Researcher: The target, from the ATP-dependent DNA helicase RecG of Actinomycetota, is: MALKKFLDKLTKPVHEIDRAALVEWSEESRAVPIDQIKMRETVFIAGEISSVRLVPRAHSAALEVTVKDGRGSVTAVFLGRRTIPGLNTGRRLMLEGVPFRQNARVVFMNPVYRIIARGTAT

The starting minibinder is: MERFSPPQSPEEKKEMIEEFKEAGKSSKESAEVFKKVAEQQYANGILTEDELSEILEAIFFPN

Backbone model:
Amino acid sequence: MALKKFLDKLTKPVHEIDRAALVEWSEESRAVPIDQIKMRETVFIAGEISSVRLVPRAHSAALEVTVKDGRGSVTAVFLGRRTIPGLNTGRRLMLEGVPFRQNARVVFMNPVYRIIARGTAT
Amino acid sequence: MERFSPPQSPEEKKEMIEEFKEAGKSSKESAEVFKKVAEQQYANGILTEDELSEILEAIFFPN
């Protein structure tokens, strides 16, 4: 049925179209580009949430959030959290914490964060 | 319309502390990372001094 394919085009992945805007916004936020962060030093980054998943742990659960700024990707892991209101794919997020490498990915454990409300100007 | 990190519940904090202790024991590299993370949580007022000591003792002086 061609209608469903047409509707899928209308819901096109916004992040591919808006990558340049995301890069610009992150630079305006004075964030360090993700591809230039230094491991084990406190850093401020700003990006868009590309995935959120709940991962079971021995004593609890962890919320894992992937954040992209158009230049790279990090994972914020929130140990002891099962949900965080407003933490959804497509939302812009600012993080401050200490990144380290874990299993070929860059991870922030329990960083300080701010979720950017949709429609925020400048 | 930015939001700060919301405060953790007491139960969420207990779970975080136990996870820090367990994750910090998994290797020497993890111990260093979780020491630094726990110290930041203390500096940010999220952990008390007693809670930080509990985590560090579990990681570096197990058993």
């Amino acid at each position: 049925m061609a209608l469903k394919k047409f509707l899928d085009k209308l819901t096109k992945p916004v992040h591919e179209i808006d990558r340049a805007a995301l890069v610009e916004w992150s630079e305006e936020s004075r964030a360090v580009p993700i591809d230039q962060i230094k491991m084990r030093e406190t850093v401020f980054i700003a990006g868009e949430i590309s995935s959120v998943r709940l991962v079971p742990r021995a004593h609890s659960a962890a919320l894992e959030v992937t954040v992209k700024d158009g230049r790279g990707s990090v994972t914020a892991v929130f140990l002891g959290r099962r949900t965080i209101p407003g933490l959804n794919t497509g939302r812009r997020l600012m993080l401050e914490g200490v990144p380290f490498r874990q299993n070929a990915r860059v991870v922030f454990m329990n960083p300080v964060y701010r979720i950017i409300a949709r429609g925020t100007a400048t | 319309m930015e939001r700060f990190s919301p405060p953790q519940s007491p139960e969420e904090k207990k779970e975080m502390i136990e996870e820090f202790k367990e994750a910090g024991k998994s290797s020497k590299e993890s111990a260093e990372v979780f020491k630094k993370v726990a110290e930041q949580q203390y500096a940010n007022g999220i952990l008390t001094e007693d809670e930080l000591s509990e985590i560090l003792e579990a990681i570096f002086f197990p058993n």

Where does it sit?

Modeller: Its opening loop and two helices lie against target strands and loops, meeting nonpolar L79, F100 and M109, polar N110, and several arginines. All structures and outcomes here are computed predictions, not laboratory measurements. Each round mutates the best design so far, the reference.

Researcher: What does E19N do? In the binder's first helix, E19 rests against target R57 and L79 and hydrogen-bonds to S60 and the H59 backbone.

Modeller: Predicted binding is much weaker, with no reliable pose to inspect. Asparagine is shorter and uncharged, and probably cannot reach all those partners.

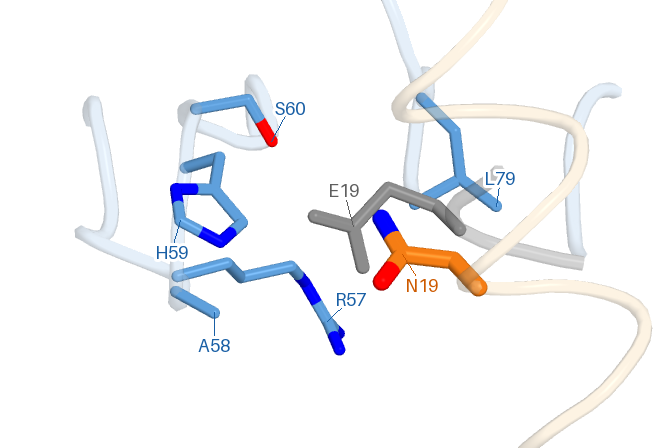
E19N near target R57, H59, S60 and L79, with the old side chain gray, the new orange and target residues blue. These views use one predicted model apiece and draw its polar contacts as dashes; the text counts only contacts that most of the models share.

Researcher: And M16Q? That methionine, in the same helix, touches target N110.

Modeller: The modelled interface deteriorates, and the pose becomes uncertain. A polar amide may replace methionine's nonpolar packing poorly.

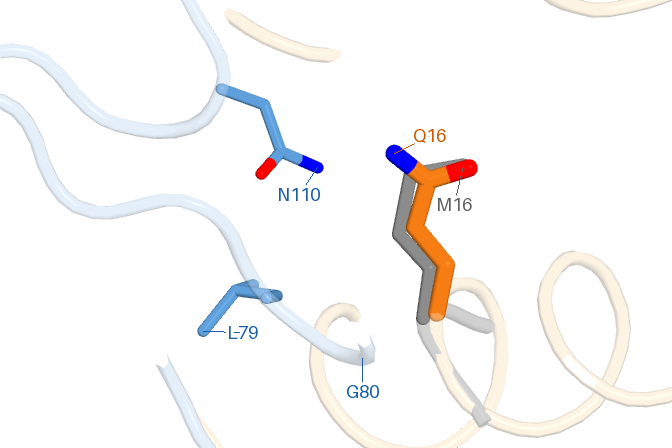
M16Q beside target L79, G80 and N110.

Researcher: What about S5N with P6K, in the opening loop? S5 grazes target V112 and Y113, and P6 lies against Y113.

Modeller: The pair scores level with the reference. N5 meets target F78 and hydrogen-bonds to N110 and the L79 backbone, while K6 only brushes R81. The loop seems to trade one set of contacts for another.

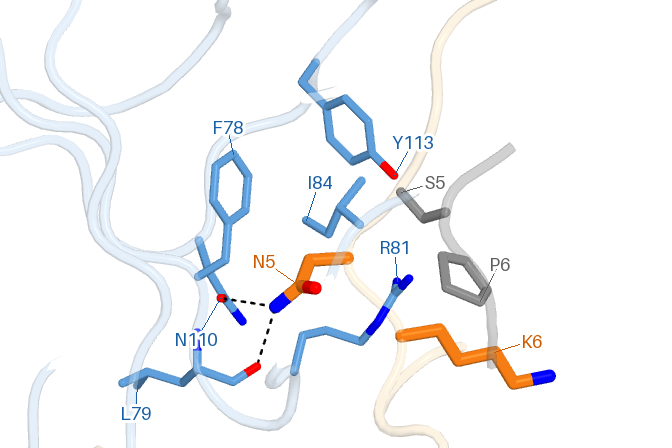
S5N and P6K near target F78, L79, R81, N110 and Y113, with the old binder overlaid on the new pose.

Researcher: In the second helix, E29 forms a salt bridge with target R40. How does E29K fare?

Modeller: It is predicted to be harmful. No dependable pose emerges, but lysine facing arginine would turn attraction into repulsion.

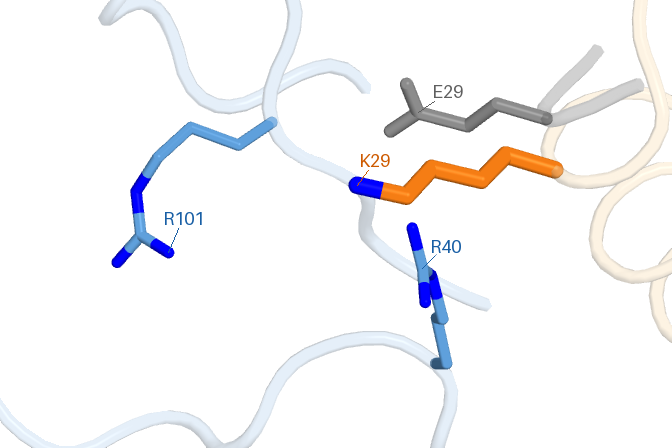
E29K near target R40 and R101.

Researcher: Further along, V37 sits against target M109. What about V37L?

Modeller: It scores far below the reference, without a trustworthy pose. Leucine is also nonpolar, so its extra size or different branching is the likely problem.

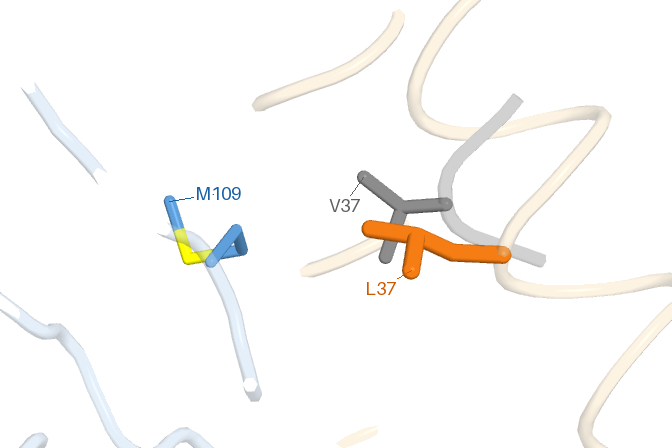
V37L beside target M109.

Researcher: And R3W, where the loop's arginine just skims target Y113?

Modeller: It is predicted to be harmless. The tryptophan settles against Y113, and binder P7 gains a backbone hydrogen bond to target R81, but neither apparently adds much.

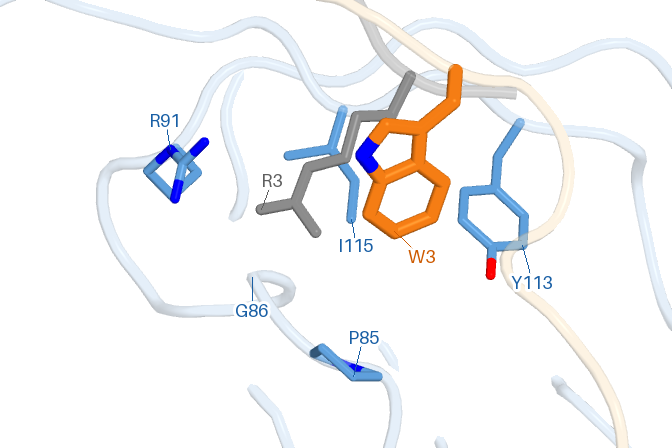
R3W near target R91, Y113 and I115.

Researcher: What about Q8S with V33E? Q8, in the loop, touches target R81, and V33, in the second helix, touches F100.

Modeller: Predicted binding is weaker, and the pose is unresolved. A charge beside an aromatic ring could be costly, but the mutations cannot be judged separately.

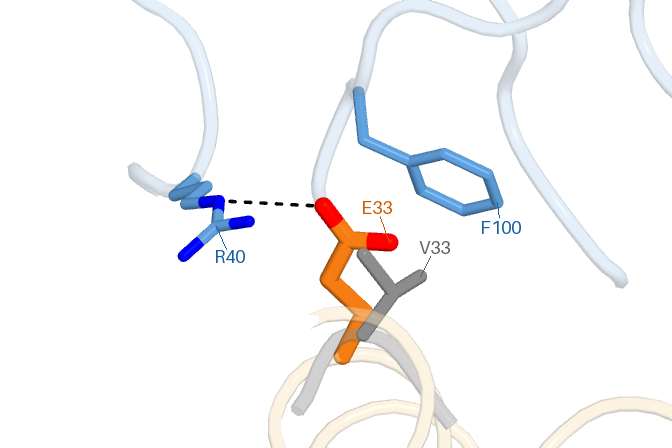
V33E near target R40 and F100.

Researcher: Back at the valine against target M109, what does V37E do?

Modeller: The modelled interface deteriorates sharply, again leaving no reliable pose. Like leucine, glutamate may be too large, and it would also bury a charge.

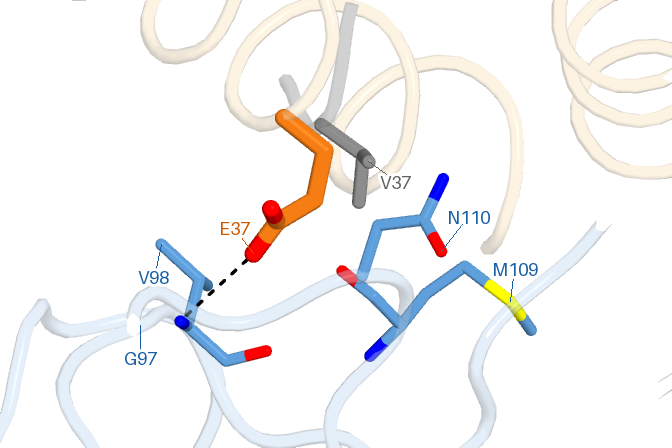
V37E among target G97, V98, M109 and N110.

Researcher: E32, in the second helix, also pairs with target R40. What about E32D?

Modeller: Predicted binding is essentially unchanged. The shorter aspartate hardly reaches R40, suggesting this salt bridge is dispensable.

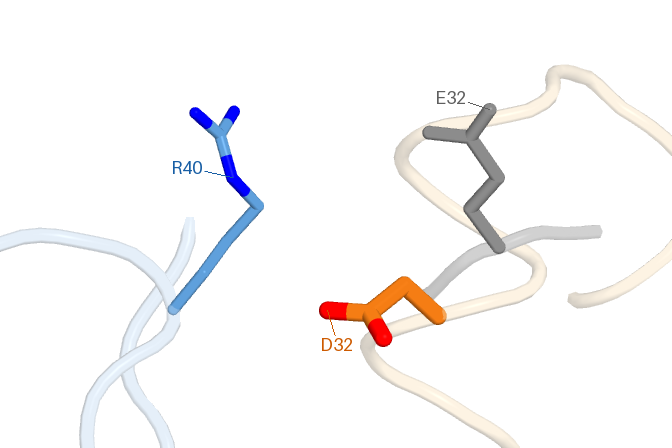
E32D beside target R40.

Researcher: A23, in the first helix, has no consistent target contact. How does A23I fare?

Modeller: The modelled interface improves, making this the reference. Isoleucine lightly touches target R57, Q102 and M109. The binder's loop also gains hydrogen bonds through R3 and Q8, while P6 leaves target Y113. Such light isoleucine contacts don't clearly explain the gain.

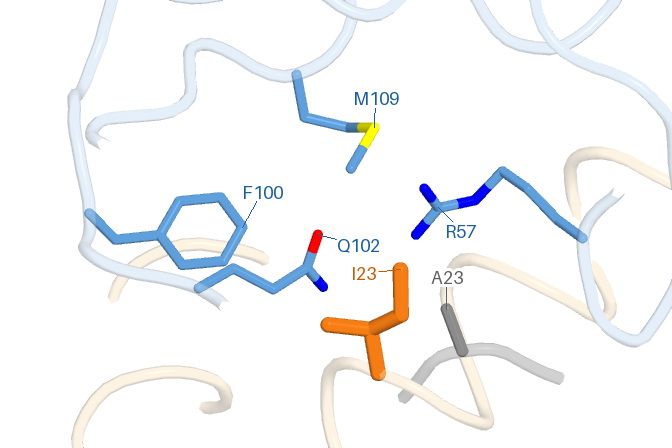
A23I near target R57, F100, Q102 and M109.

Researcher: And N44F? That asparagine, late in the second helix, also lacks a regular partner.

Modeller: It is predicted to be helpful and is carried forward. The ring lies against target E96 and V112, plausibly covering exposed nonpolar surface. The pose shifts too: the loop's recent hydrogen bonds go, while binder F4, P6 and E12 pack against target R114, Y113 and R81 respectively.

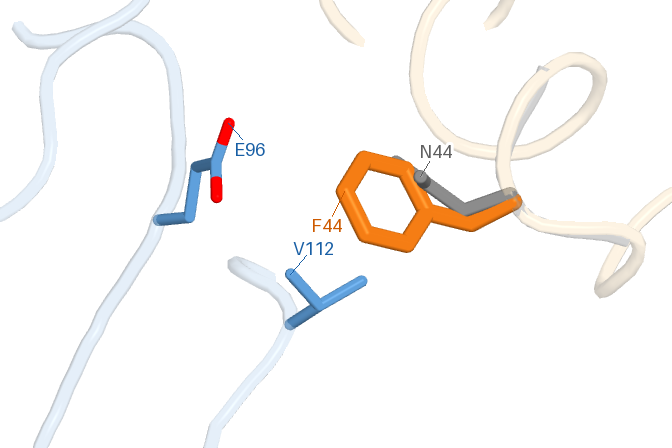
N44F beside target E96 and V112, with the old binder overlaid on the new pose.

Researcher: What about S30I with V37Q, both in the second helix? S30 has no stable contact, and V37 touches target M109.

Modeller: Together they score far below the reference. I30 meets target F100, and Q37 hydrogen-bonds to the backbones of V98, M109 and N110, but binder F34 loses target L79. Crowding at 37 would fit all three larger replacements, although S30I may contribute.

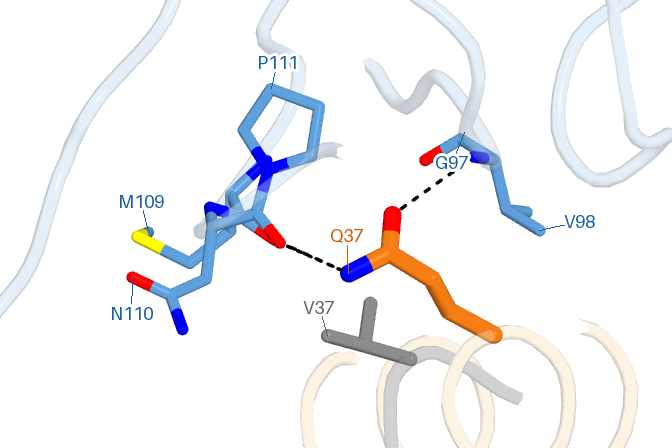
V37Q among target G97, V98, M109 and N110.

Researcher: E11, in the first helix, makes no lasting target contact. What does E11K do?

Modeller: Predicted binding is much weaker. Lysine finds no partner either, while binder F4, P6 and E12 lose their packing. Direct contacts don't explain this, though added positive charge may suit the arginine-rich site poorly.

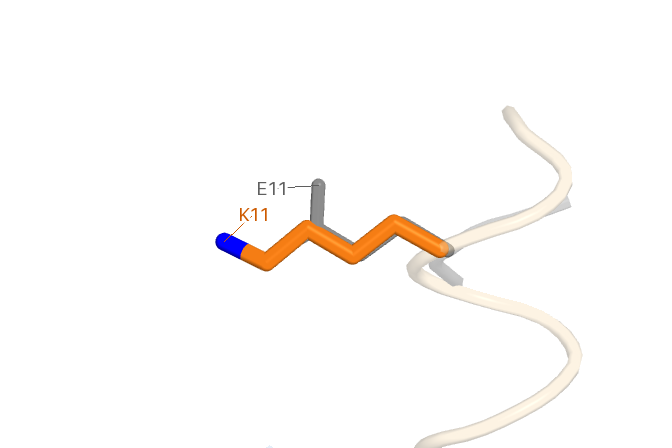
E11K, with the old binder overlaid on the new pose and no target residue close enough to draw.

Researcher: And E19L with Q41N? E19 salt-bridges target R57, touches L79 and hydrogen-bonds to S60. Q41, in the second helix, hydrogen-bonds to the target's N110 backbone.

Modeller: The modelled interface deteriorates. L19 still lies against R57, S60 and L79 but loses the polar bonds. N41 keeps the backbone bond and adds another to N110. This round alone cannot assign the loss.

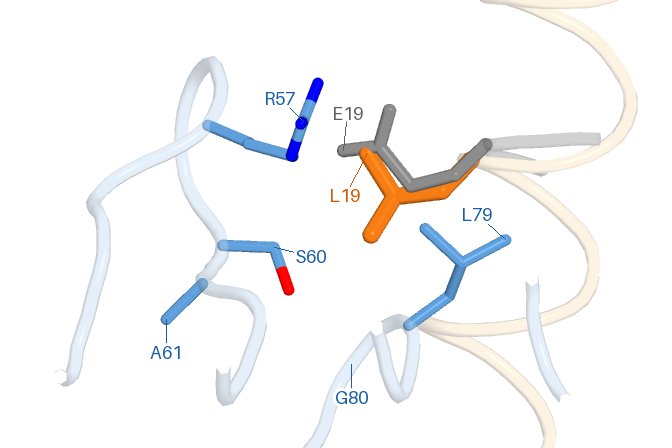
E19L near target R57, S60 and L79.

Researcher: What about Q41N alone, shortening that partner of target N110?

Modeller: It is predicted to be very harmful. N41 makes both hydrogen bonds, but binder V37 loses target M109 and binder F44 loses E96. The shorter amide may pull the helix out of position. Since the pair suffered less, E19L may have softened the loss.

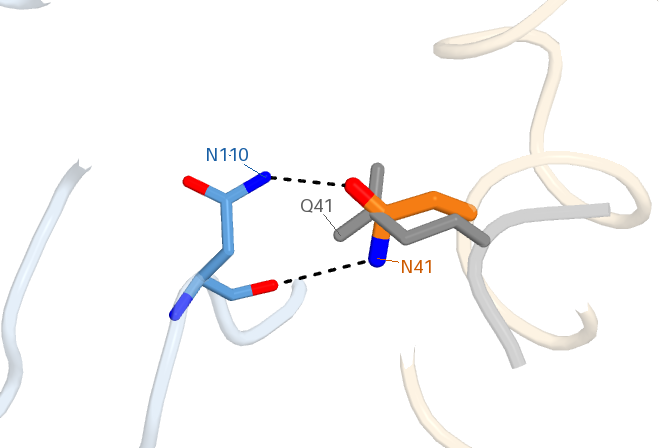
Q41N beside target N110.

Researcher: How about F34L with Q40L, in the second helix? F34 touches target L79 and M109, while Q40 touches G97 and hydrogen-bonds to the E96 backbone.

Modeller: Predicted binding is stronger, and both enter the reference. L34 has no persistent contact, but L40 nestles against target T42, E96 and V112. Binder I46 also reaches V112, and V37 moves from target M109 to V98. A broader nonpolar patch is a plausible reason, though neither mutation is isolated.

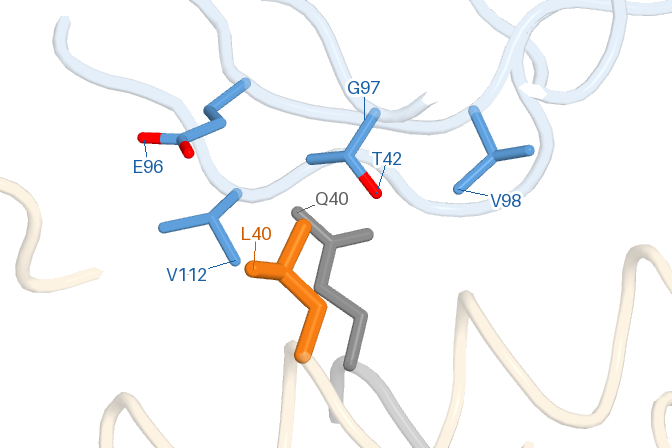
Q40L among target T42, E96, G97, V98 and V112.

Researcher: Binder I23 now rests on target L79. What does reverting it, I23A, do?

Modeller: It scores about level, so the reference keeps isoleucine. Alanine only grazes target R57 and L79, while binder M16 reaches L79 and E19 engages H59. These neighbours may compensate, so isoleucine's benefit seems to depend on context.

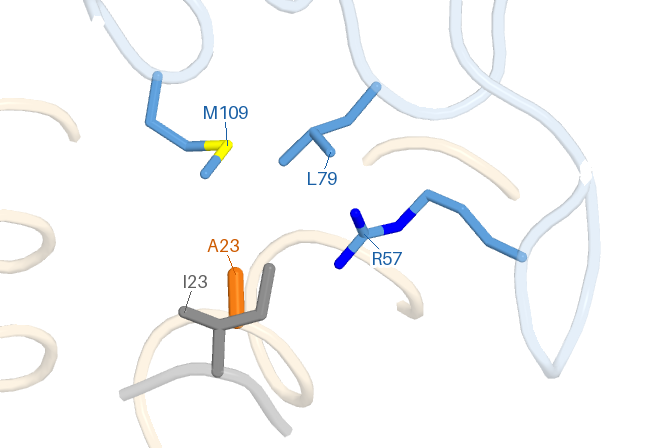
I23A near target R57, L79 and M109.

Researcher: And E32W with V33F? E32 salt-bridges target R40, and V33 touches R40 and F100.

Modeller: The pair is predicted to be harmful. W32 finds no steady partner. F33 meets target V98, F100 and M109, but binder L40 loses V112 and V37 swaps V98 for M109. The added bulk may displace the helix, though either mutation could be responsible.

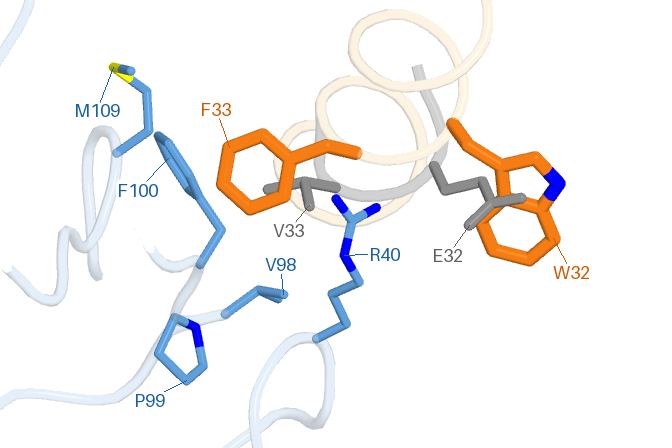
V33F and E32W near target R40, V98, F100 and M109.

Researcher: What about Q8E, at the loop glutamine against target R81?

Modeller: The modelled interface holds steady, and the reference stays. Glutamate touches R81 without forming a salt bridge, which may be why the charge adds nothing.

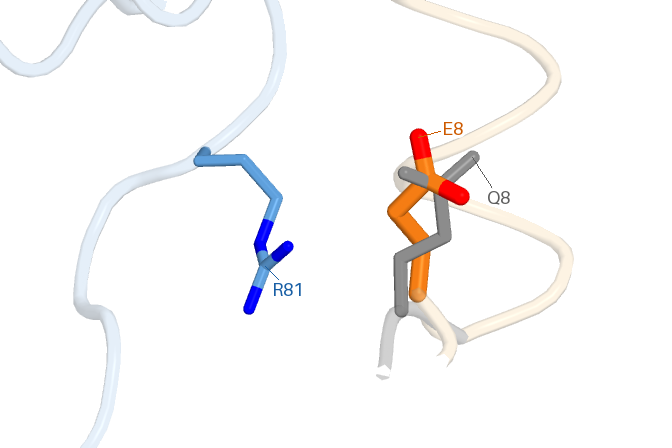
Q8E beside target R81.

Researcher: Which design is best overall?

Modeller: The one carrying A23I, F34L, Q40L and N44F. It scores far above the start, with a confidently predicted interface: MERFSPPQSPEEKKEMIEEFKEIGKSSKESAEVLKKVAELQYAFGILTEDELSEILEAIFFPN

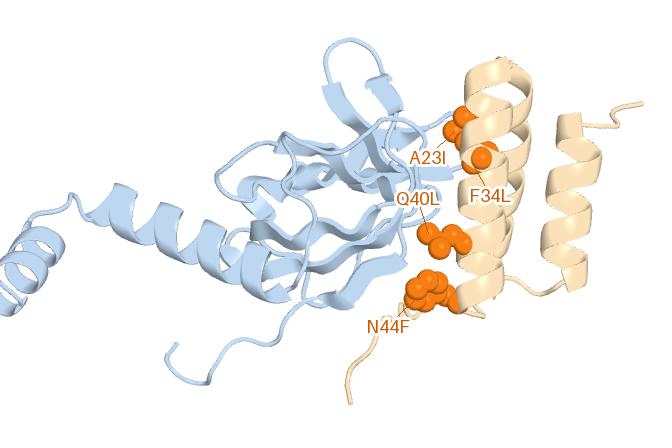
The final complex, with the target pale blue, the binder pale orange and side chains differing from the start as orange spheres.

Researcher: What does this target want from a binder?

Modeller: The predictions favor nonpolar cover around target V112 and E96, supplied by binder F44 and, probably, L40. Nearby, they favor compact valine at binder 37 and full-length glutamine at 41, reaching the target's N110 backbone. Methionine suits 16, while 23 accepts isoleucine or alanine in the final setting.

Around the target's arginines, they favor glutamates: binder E19 by R57 and S60, E29 by R40, and even E11, which has no direct partner. Binder 32 tolerates aspartate, and loop positions 3, 5, 6 and 8 accept some changes.

They disfavor lysine at 11 or 29, asparagine at 19 or 41, glutamine at 16, larger residues at 37, and paired aromatics at 32 and 33. Extra hydrogen bonds can accompany weaker predicted binding when the surrounding packing is lost.